# Side-chain requirements of a nanobody designed against a VapC toxin

The target is a bacterial VapC family toxin from a type II toxin-antitoxin system.

Target sequence: MRLLLDTNVLLWTLAGSPRIDSVRELILSEESEIFVSTASWWEIAIKASIGKLDADVKTLRIAANDSGFFDLPVLGVHTETLSNLPLLHRDPFDRLIVAQAITEPMRLLTSDAALGAYSALVHRI

Starting nanobody, numbered sequentially rather than by an antibody scheme: QLQLVESGGGLVQAGGSMRLSCAASRNLFLYIMGWHRQAPGKQRELVAKISHRGTDYADSVKGRFTISRDNTKNTVYLQMNSLKVEDTAVYYCAAYAIYAKKYYWGQGTQVTVSS

Predicted structure:
């Protein structure tokens, strides 16, 4: 199964946080493929630069790469999907990540209940 | 890169006990952790492993060795009881990355059991 992690779920997974306990079996399955959007790395870099997150993007990317996560670059086709999304949600990172999940397709793991309105591919944790 | 450092090895008399530790440089949630050993002239063999599904042991150590982990310290332990001369080996901590399907290894710690 191809899983796309939103930014918070990515951070919790790399930290081994109990916040991901509801999907522990799914995330730890060898049958799963874990993808991380470049948009998430960008969001983390922004939050770190303004002091909202105590994180180093390079260290986190090394941890994700060592774990065998796949990078999902933002492509033009993702932005085409994004342009057709209803304006149910204002976070530009989340909207782009949802658009990527729909386009690929991938199952999106998120803690944000509002994202479920976009697609059946959204799995709220 | 994930780094593993073993400690706790040394010399022990047969029938004695020893505890090995493996400190990891990052959280171990995405890894299956294990201990392997290599006696002189022998191939490296699995001793014990621990994952979210539980523990598993080689038949030769079952009932004598216990693997455990402390996720708050990013550390894995091997408690070795009722040690035998045949347990003499270099013991290696191993981390299997579930998605990369790749092993990371420590440098090993010598365990010597004397009669």
């Amino acid at each position: 199964m191809r899983l796309l992690l939103d930014t918070n779920v990515l951070l919790w997974t790399l930290a081994g946080s109990p916040r991901i306990d509801s999907v522990r079996e799914l995330i730890l399955s060898e049958e799963s493929e874990i993808f991380v959007s470049t948009a998430s790395w960008w969001e983390i870099a922004i939050k770190a630069s303004i002091g909202k997150l105590d994180a180093d993007v390079k260290t986190l990317r090394i941890a994700a790469n060592d774990s065998g996560f796949f990078d999902l670059p933002v492509l033009g086709v993702h932005t085409e999907t994004l342009s057709n999304l209803p304006l149910l949600h204002r976070d530009p990172f989340d909207r782009l990540i949802v658009a990527q999940a729909i386009t690929e397709p991938m199952r999106l793991l998120t803690s944000d209940a509002a994202l479920g309105a976009y697609s059946a591919l959204v799995h709220r944790i | 890169q994930l780094q593993l450092v073993e400690s706790g090895g040394g010399l022990v008399q047969a029938g004695g006990s020893m505890r090995l530790s493996c400190a990891a440089s990052r959280n171990l949630f995405l890894y299956i952790m294990g201990w392997h050993r290599q006696a002189p002239g022998k191939q490296r063999e699995l001793v014990a492993k621990i994952s979210h599904r539980g523990t598993d042991y080689a038949d030769s150590v079952k009932g004598r060795f216990t693997i455990s982990r402390d996720n708050t310290k990013n550390t894995v332990y091997l408690q070795m009881n009722s040690l035998k001369v045949e347990d003499t080996a270099v013991y290696y901590c191993a981390a299997y990355a579930i998605y990369a399907k790749k092993y990371y290894w420590g440098q090993g710690t010598q365990v010597t059991v004397s009669s």

All structures and outcomes described here are computed predictions, and none has been tested experimentally.

## CDR1 and the flank of CDR3

The first trial makes the substitution F29->E in the binder's CDR1, and predicted binding is weaker. The phenylalanine lies against target T13, G16, I20, R24 and L28, whereas the glutamate variant cannot be placed reliably on the target. A carboxylate is probably costly to bury among these largely nonpolar contacts, even with R24 nearby.

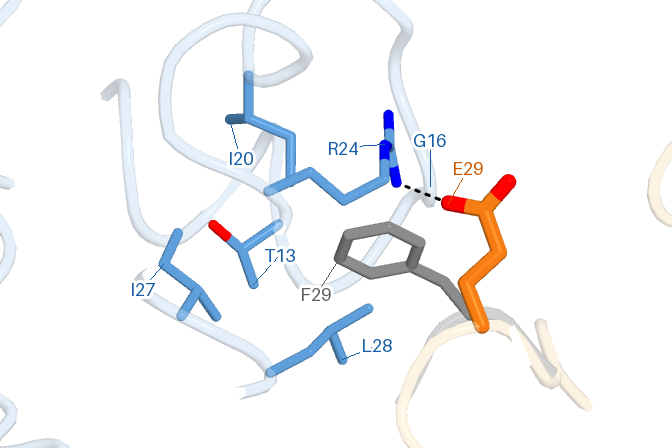
F29->E beside target T13, I20, R24 and L28, with the old side chain in gray, the new one in orange and target residues in blue. The close-ups each come from a single predicted structure, whose polar contacts are dashed; the text follows the consensus of the predictions, so the two can differ.

At the neighbouring position, L30->Y is predicted to diminish binding. Leucine contacts target T13 and F69, and with tyrosine no dependable binding mode emerges. The longer, rigid side chain may not fit the space that leucine occupies.

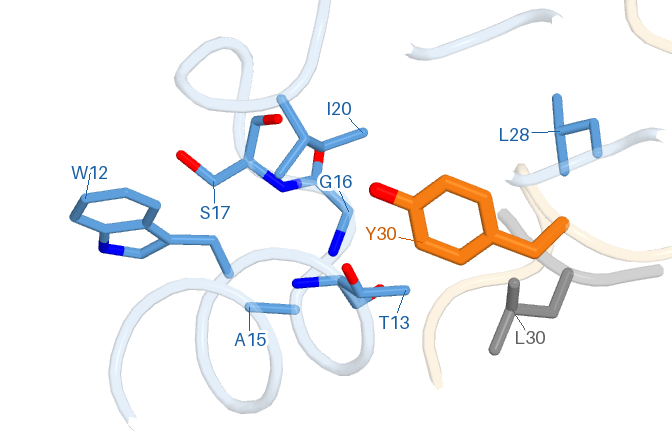
L30->Y, laid onto the earlier design's pose, near target W12, T13, I20 and L28.

With F29->N, the nanobody is predicted to bind worse than the starting design. Its placement is again uncertain. Because asparagine is uncharged, the result suggests that losing the large hydrophobic ring is harmful even when no charge is introduced.

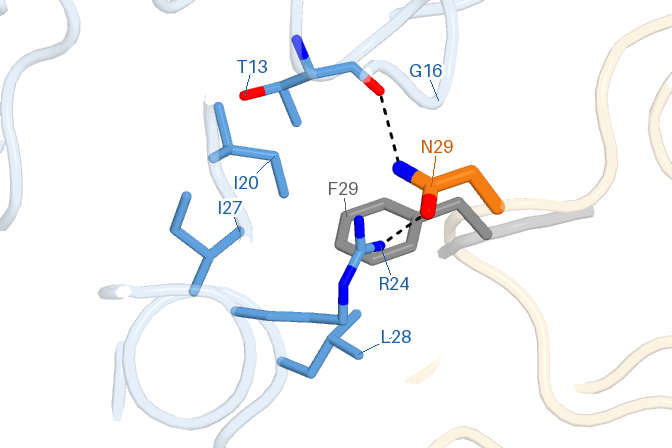
F29->N among target T13, G16, I20, R24 and L28.

In CDR3, Y104->K is predicted to be neutral and is not retained. Tyrosine forms a hydrogen bond to the backbone of target D66, a residue that lysine only grazes. Meanwhile, binder N27 shifts its hydrogen bond from the backbone of target A15 to that of L14. The tyrosine's bond therefore appears dispensable.

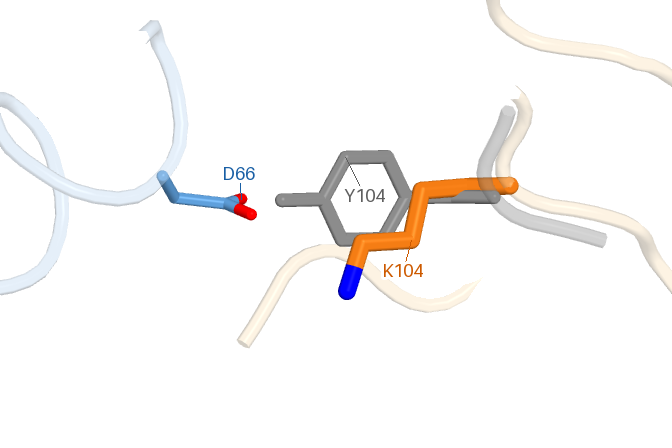
Y104->K next to target D66.

Predicted affinity is lower after F29->H. Histidine preserves a flat ring, yet no convincing arrangement replaces the phenylalanine's contacts. It is smaller and more polar, so the patch around target I20 and L28 seems to need hydrophobic bulk beyond aromaticity alone.

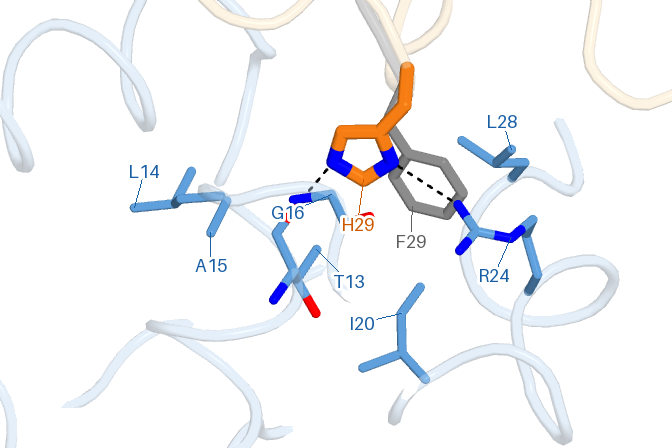
F29->H with target T13, G16, I20, R24 and L28.

The CDR1 substitution N27->S is predicted to boost binding, and this variant becomes the best design so far. Like asparagine, serine touches target A15 and hydrogen-bonds to its backbone, while binder F29 now also reaches target I27. A smaller residue may let the loop settle so that the phenylalanine sits more fully in its patch.

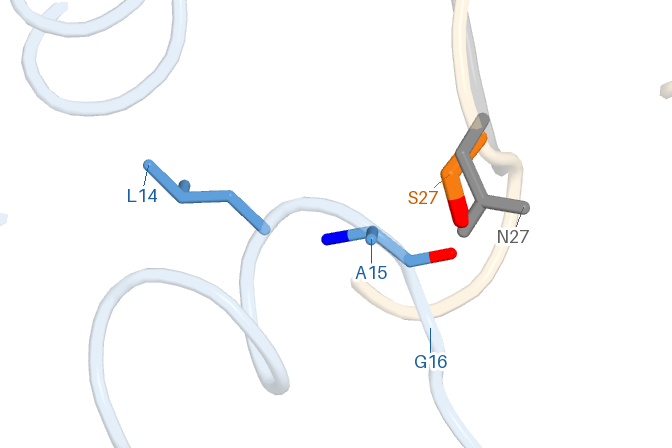
N27->S alongside target L14, A15 and G16.

## Contacts around target L28 and D66

Introduced into CDR3 of the S27 design, I98->K is predicted to be deleterious. Lysine keeps the isoleucine's contacts with target L28 and E30 and adds a hydrogen bond to the L28 backbone. However, binder Y99 no longer rests against target I27 and F69, and a salt bridge between binder R53 and target E25 disappears. These losses plausibly outweigh the new bond.

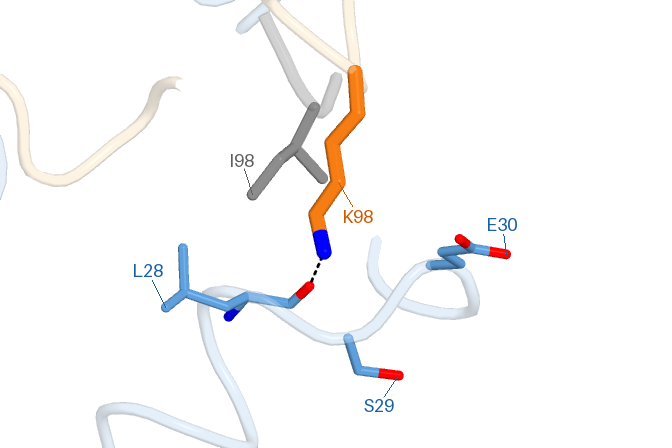
I98->K beside target L28, S29 and E30.

The next trial, R26->M in CDR1, gives weaker predicted binding. Arginine lies along target A63 and D66 and forms a salt bridge with the latter, while the methionine variant has no well-defined position on the target. Methionine offers a long, flexible chain without the charge, which points to the ion pair as the important feature.

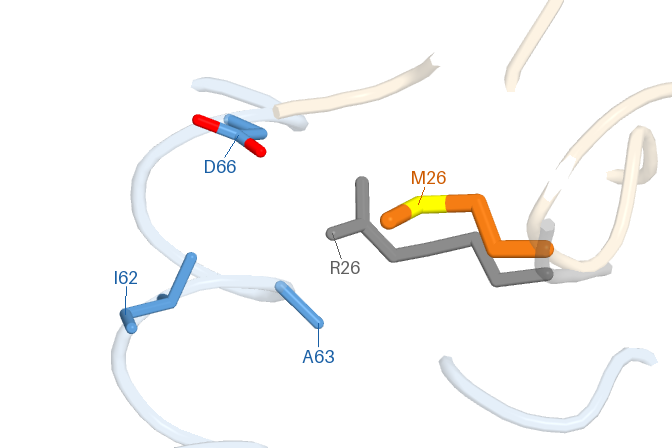
R26->M near target I62, A63 and D66.

In CDR2, H52->L lowers predicted affinity. In the best design so far, the histidine leans on target L28, and with leucine the complex is not modelled with confidence. That contact alone does not explain the result, since two leucines should be compatible neighbours.

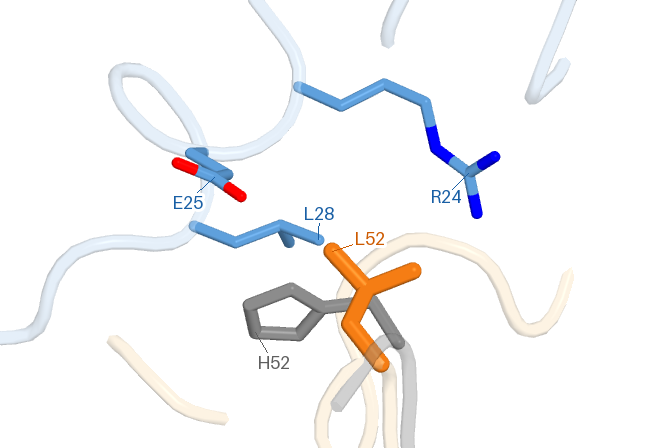
H52->L with target R24, E25 and L28.

Predicted binding is essentially unchanged by K102->R in CDR3, so lysine stays. It has no persistent contact with the target, and arginine merely brushes target D66. Binder H52 gains a hydrogen bond to target E25 without evident benefit. Position 102 seems too peripheral for this conservative exchange to matter.

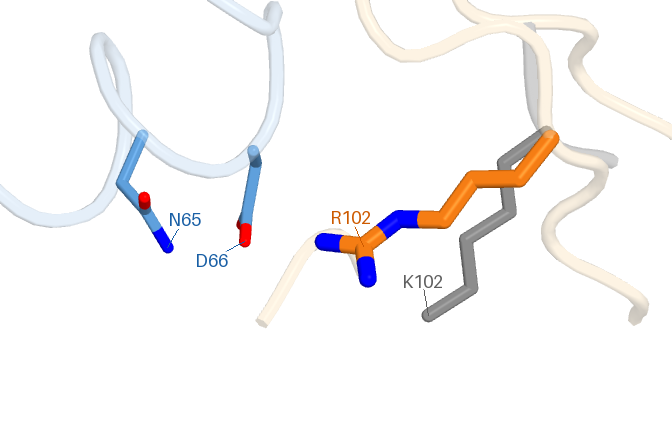
K102->R near target N65 and D66.

## The surface spanning target T13, A15 and L28

The L30->F variant is predicted to bind far worse than the best design so far. Leucine's contacts with target T13 and F69 give way to a complex of uncertain geometry. Phenylalanine lacks the hydroxyl of the tyrosine tried earlier, so size or shape is a likelier obstacle than polarity.

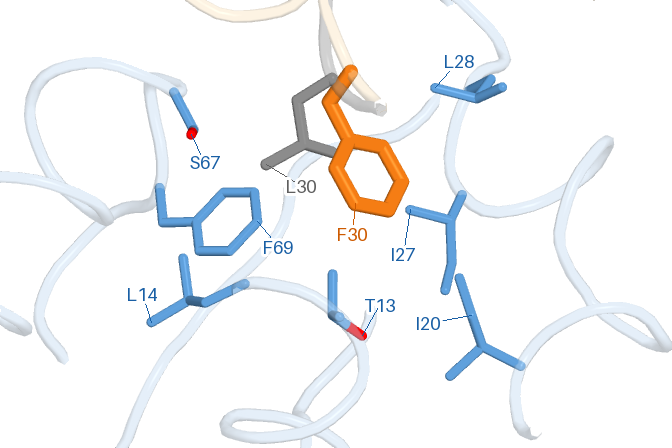
L30->F among target T13, L14, I27, L28 and F69.

S27->F is predicted to be strongly deleterious. Serine sits close enough to target A15 to bond with its backbone, and no trustworthy placement is found for the phenylalanine variant. A bulky ring here probably holds CDR1 away from the target, in addition to removing the side chain's capacity for hydrogen bonding.

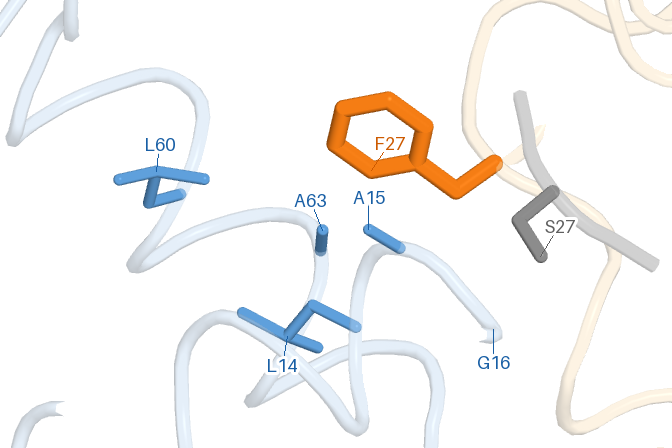
S27->F beside target L14, A15, G16, L60 and A63.

After L30->W, predicted affinity is much lower. The contacts with target T13 and F69 again have no reliably modelled replacement. Tyrosine, phenylalanine and tryptophan are all disfavoured here, consistent with a confined site that accepts a branched aliphatic chain but not an aromatic ring.

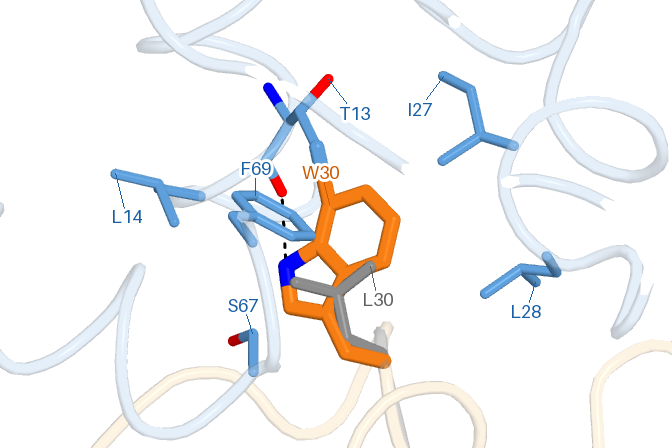
L30->W with target T13, L14, I27, S67 and F69.

In CDR3, I98->Y is predicted to diminish binding sharply. Isoleucine fits against target L28 and E30, whereas the orientation of the tyrosine variant is unresolved. Together with the lysine result, this suggests that longer side chains at position 98 disturb the seating of the loop, including the adjacent Y99.

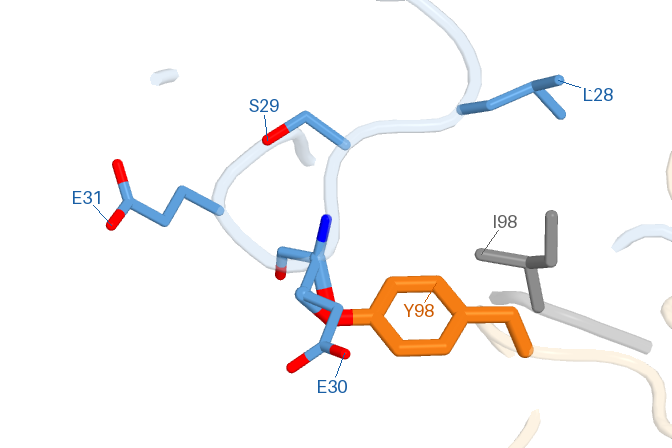
I98->Y alongside target L28, S29, E30 and E31.

## The CDR3 tip and the CDR1 edge

With A100->L in CDR3, predicted binding is much stronger, and the variant, which also carries S27, becomes the best design so far. Alanine makes a backbone-to-backbone hydrogen bond with target S67, while leucine instead lies against target D66 and G68. Binder R53 loses its salt bridge to target E25, and binder Y99 loses both its packing against target I27 and its hydrogen bond to the backbone of target S29. The surface covered by the larger nonpolar side chain apparently more than compensates.

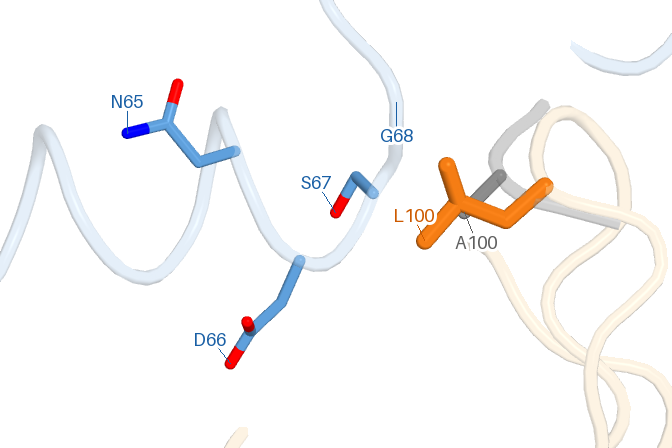
A100->L next to target N65, D66, S67 and G68.

On this background, the reversion S27->N weakens predicted binding. Serine now touches target A15 without a hydrogen bond. Asparagine keeps that contact and restores the bond to the A15 backbone, but binder I98 loses contact with target E30. Serine is thus preferred in both backgrounds, probably for its small size rather than its hydrogen bonding.

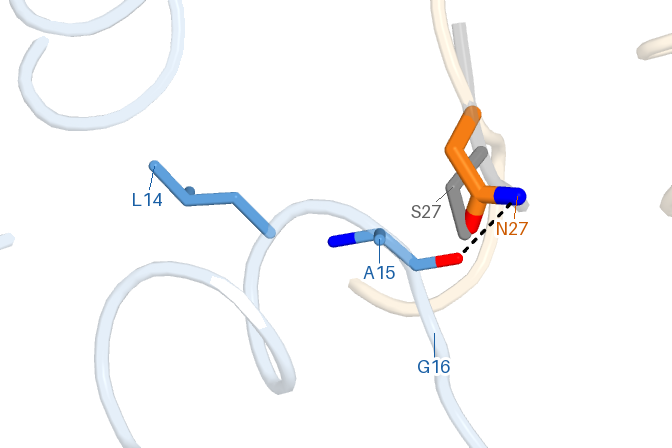
S27->N beside target L14, A15 and G16.

L100->N leaves predicted affinity far lower than that of the best design so far. Leucine covers target D66 and G68, whereas the asparagine variant yields no credible docked arrangement. The two side chains are broadly similar in size and branching, so leucine's advantage likely depends on its nonpolar character.

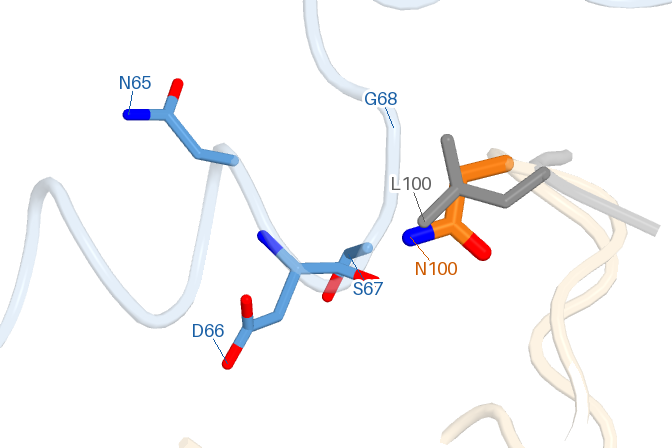
L100->N, laid onto the earlier design's pose, near target N65, D66, S67 and G68.

One residue away, Y99->H is predicted to be highly deleterious. Tyrosine hydrogen-bonds to the backbone of target I27 and nestles among S32, I34, G68 and F69. Histidine keeps most of these interactions and adds a bond to the backbone of target S32, but it no longer reaches F69. The smaller, more polar ring probably fills the site less well, a deficit that the extra bond does not offset.

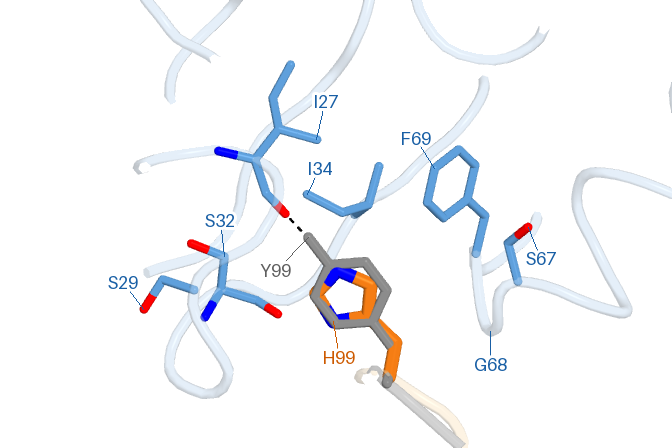
Y99->H among target I27, S32, I34, G68 and F69.

## The interface as a whole

The best design overall carries N27->S/A100->L and is predicted to bind far better than the starting nanobody, although confidence in its modelled interface is only moderate.

Final sequence: QLQLVESGGGLVQAGGSMRLSCAASRSLFLYIMGWHRQAPGKQRELVAKISHRGTDYADSVKGRFTISRDNTKNTVYLQMNSLKVEDTAVYYCAAYAIYLKKYYWGQGTQVTVSS

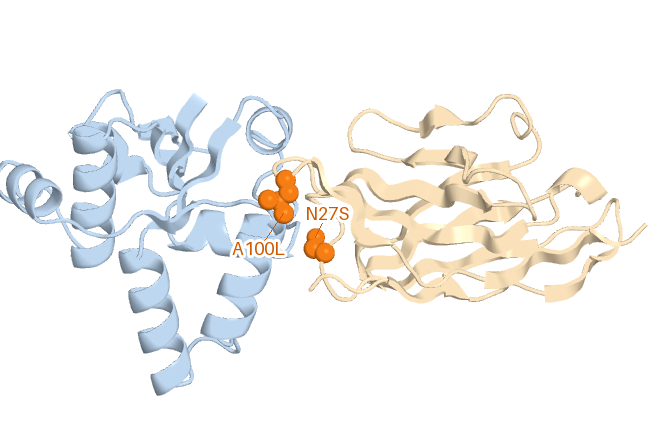
The final complex, with the target in pale blue, the binder in pale orange and the side chains introduced by N27->S/A100->L as orange spheres.

The predictions favour a binder that meets this target with well-fitted hydrophobic side chains from CDR1 and CDR3. In CDR1, these are the nonpolar ring of F29, on the patch around target I20, I27 and L28, and the aliphatic L30, against target T13 and F69. They are supported by a small residue at position 27, beside target A15, and by the positive charge of R26, paired with target D66. In CDR3, the preferred residues are the compact I98 near target E30, the large aromatic Y99 reaching target I34 and F69, and the nonpolar L100 over target D66 and G68. In CDR2, histidine is favoured over leucine at position 52, while binder positions 102 and 104 tolerate the substitutions tried.

The same predictions argue against polar replacements at binder positions 29, 99 and 100, aromatic rings at 27, 30 and 98, lysine at 98, and loss of the charge at 26. They also caution against pursuing an extra hydrogen bond at the expense of packing, since this target appears to reward side chains of suitable size and hydrophobicity more than added polar contacts.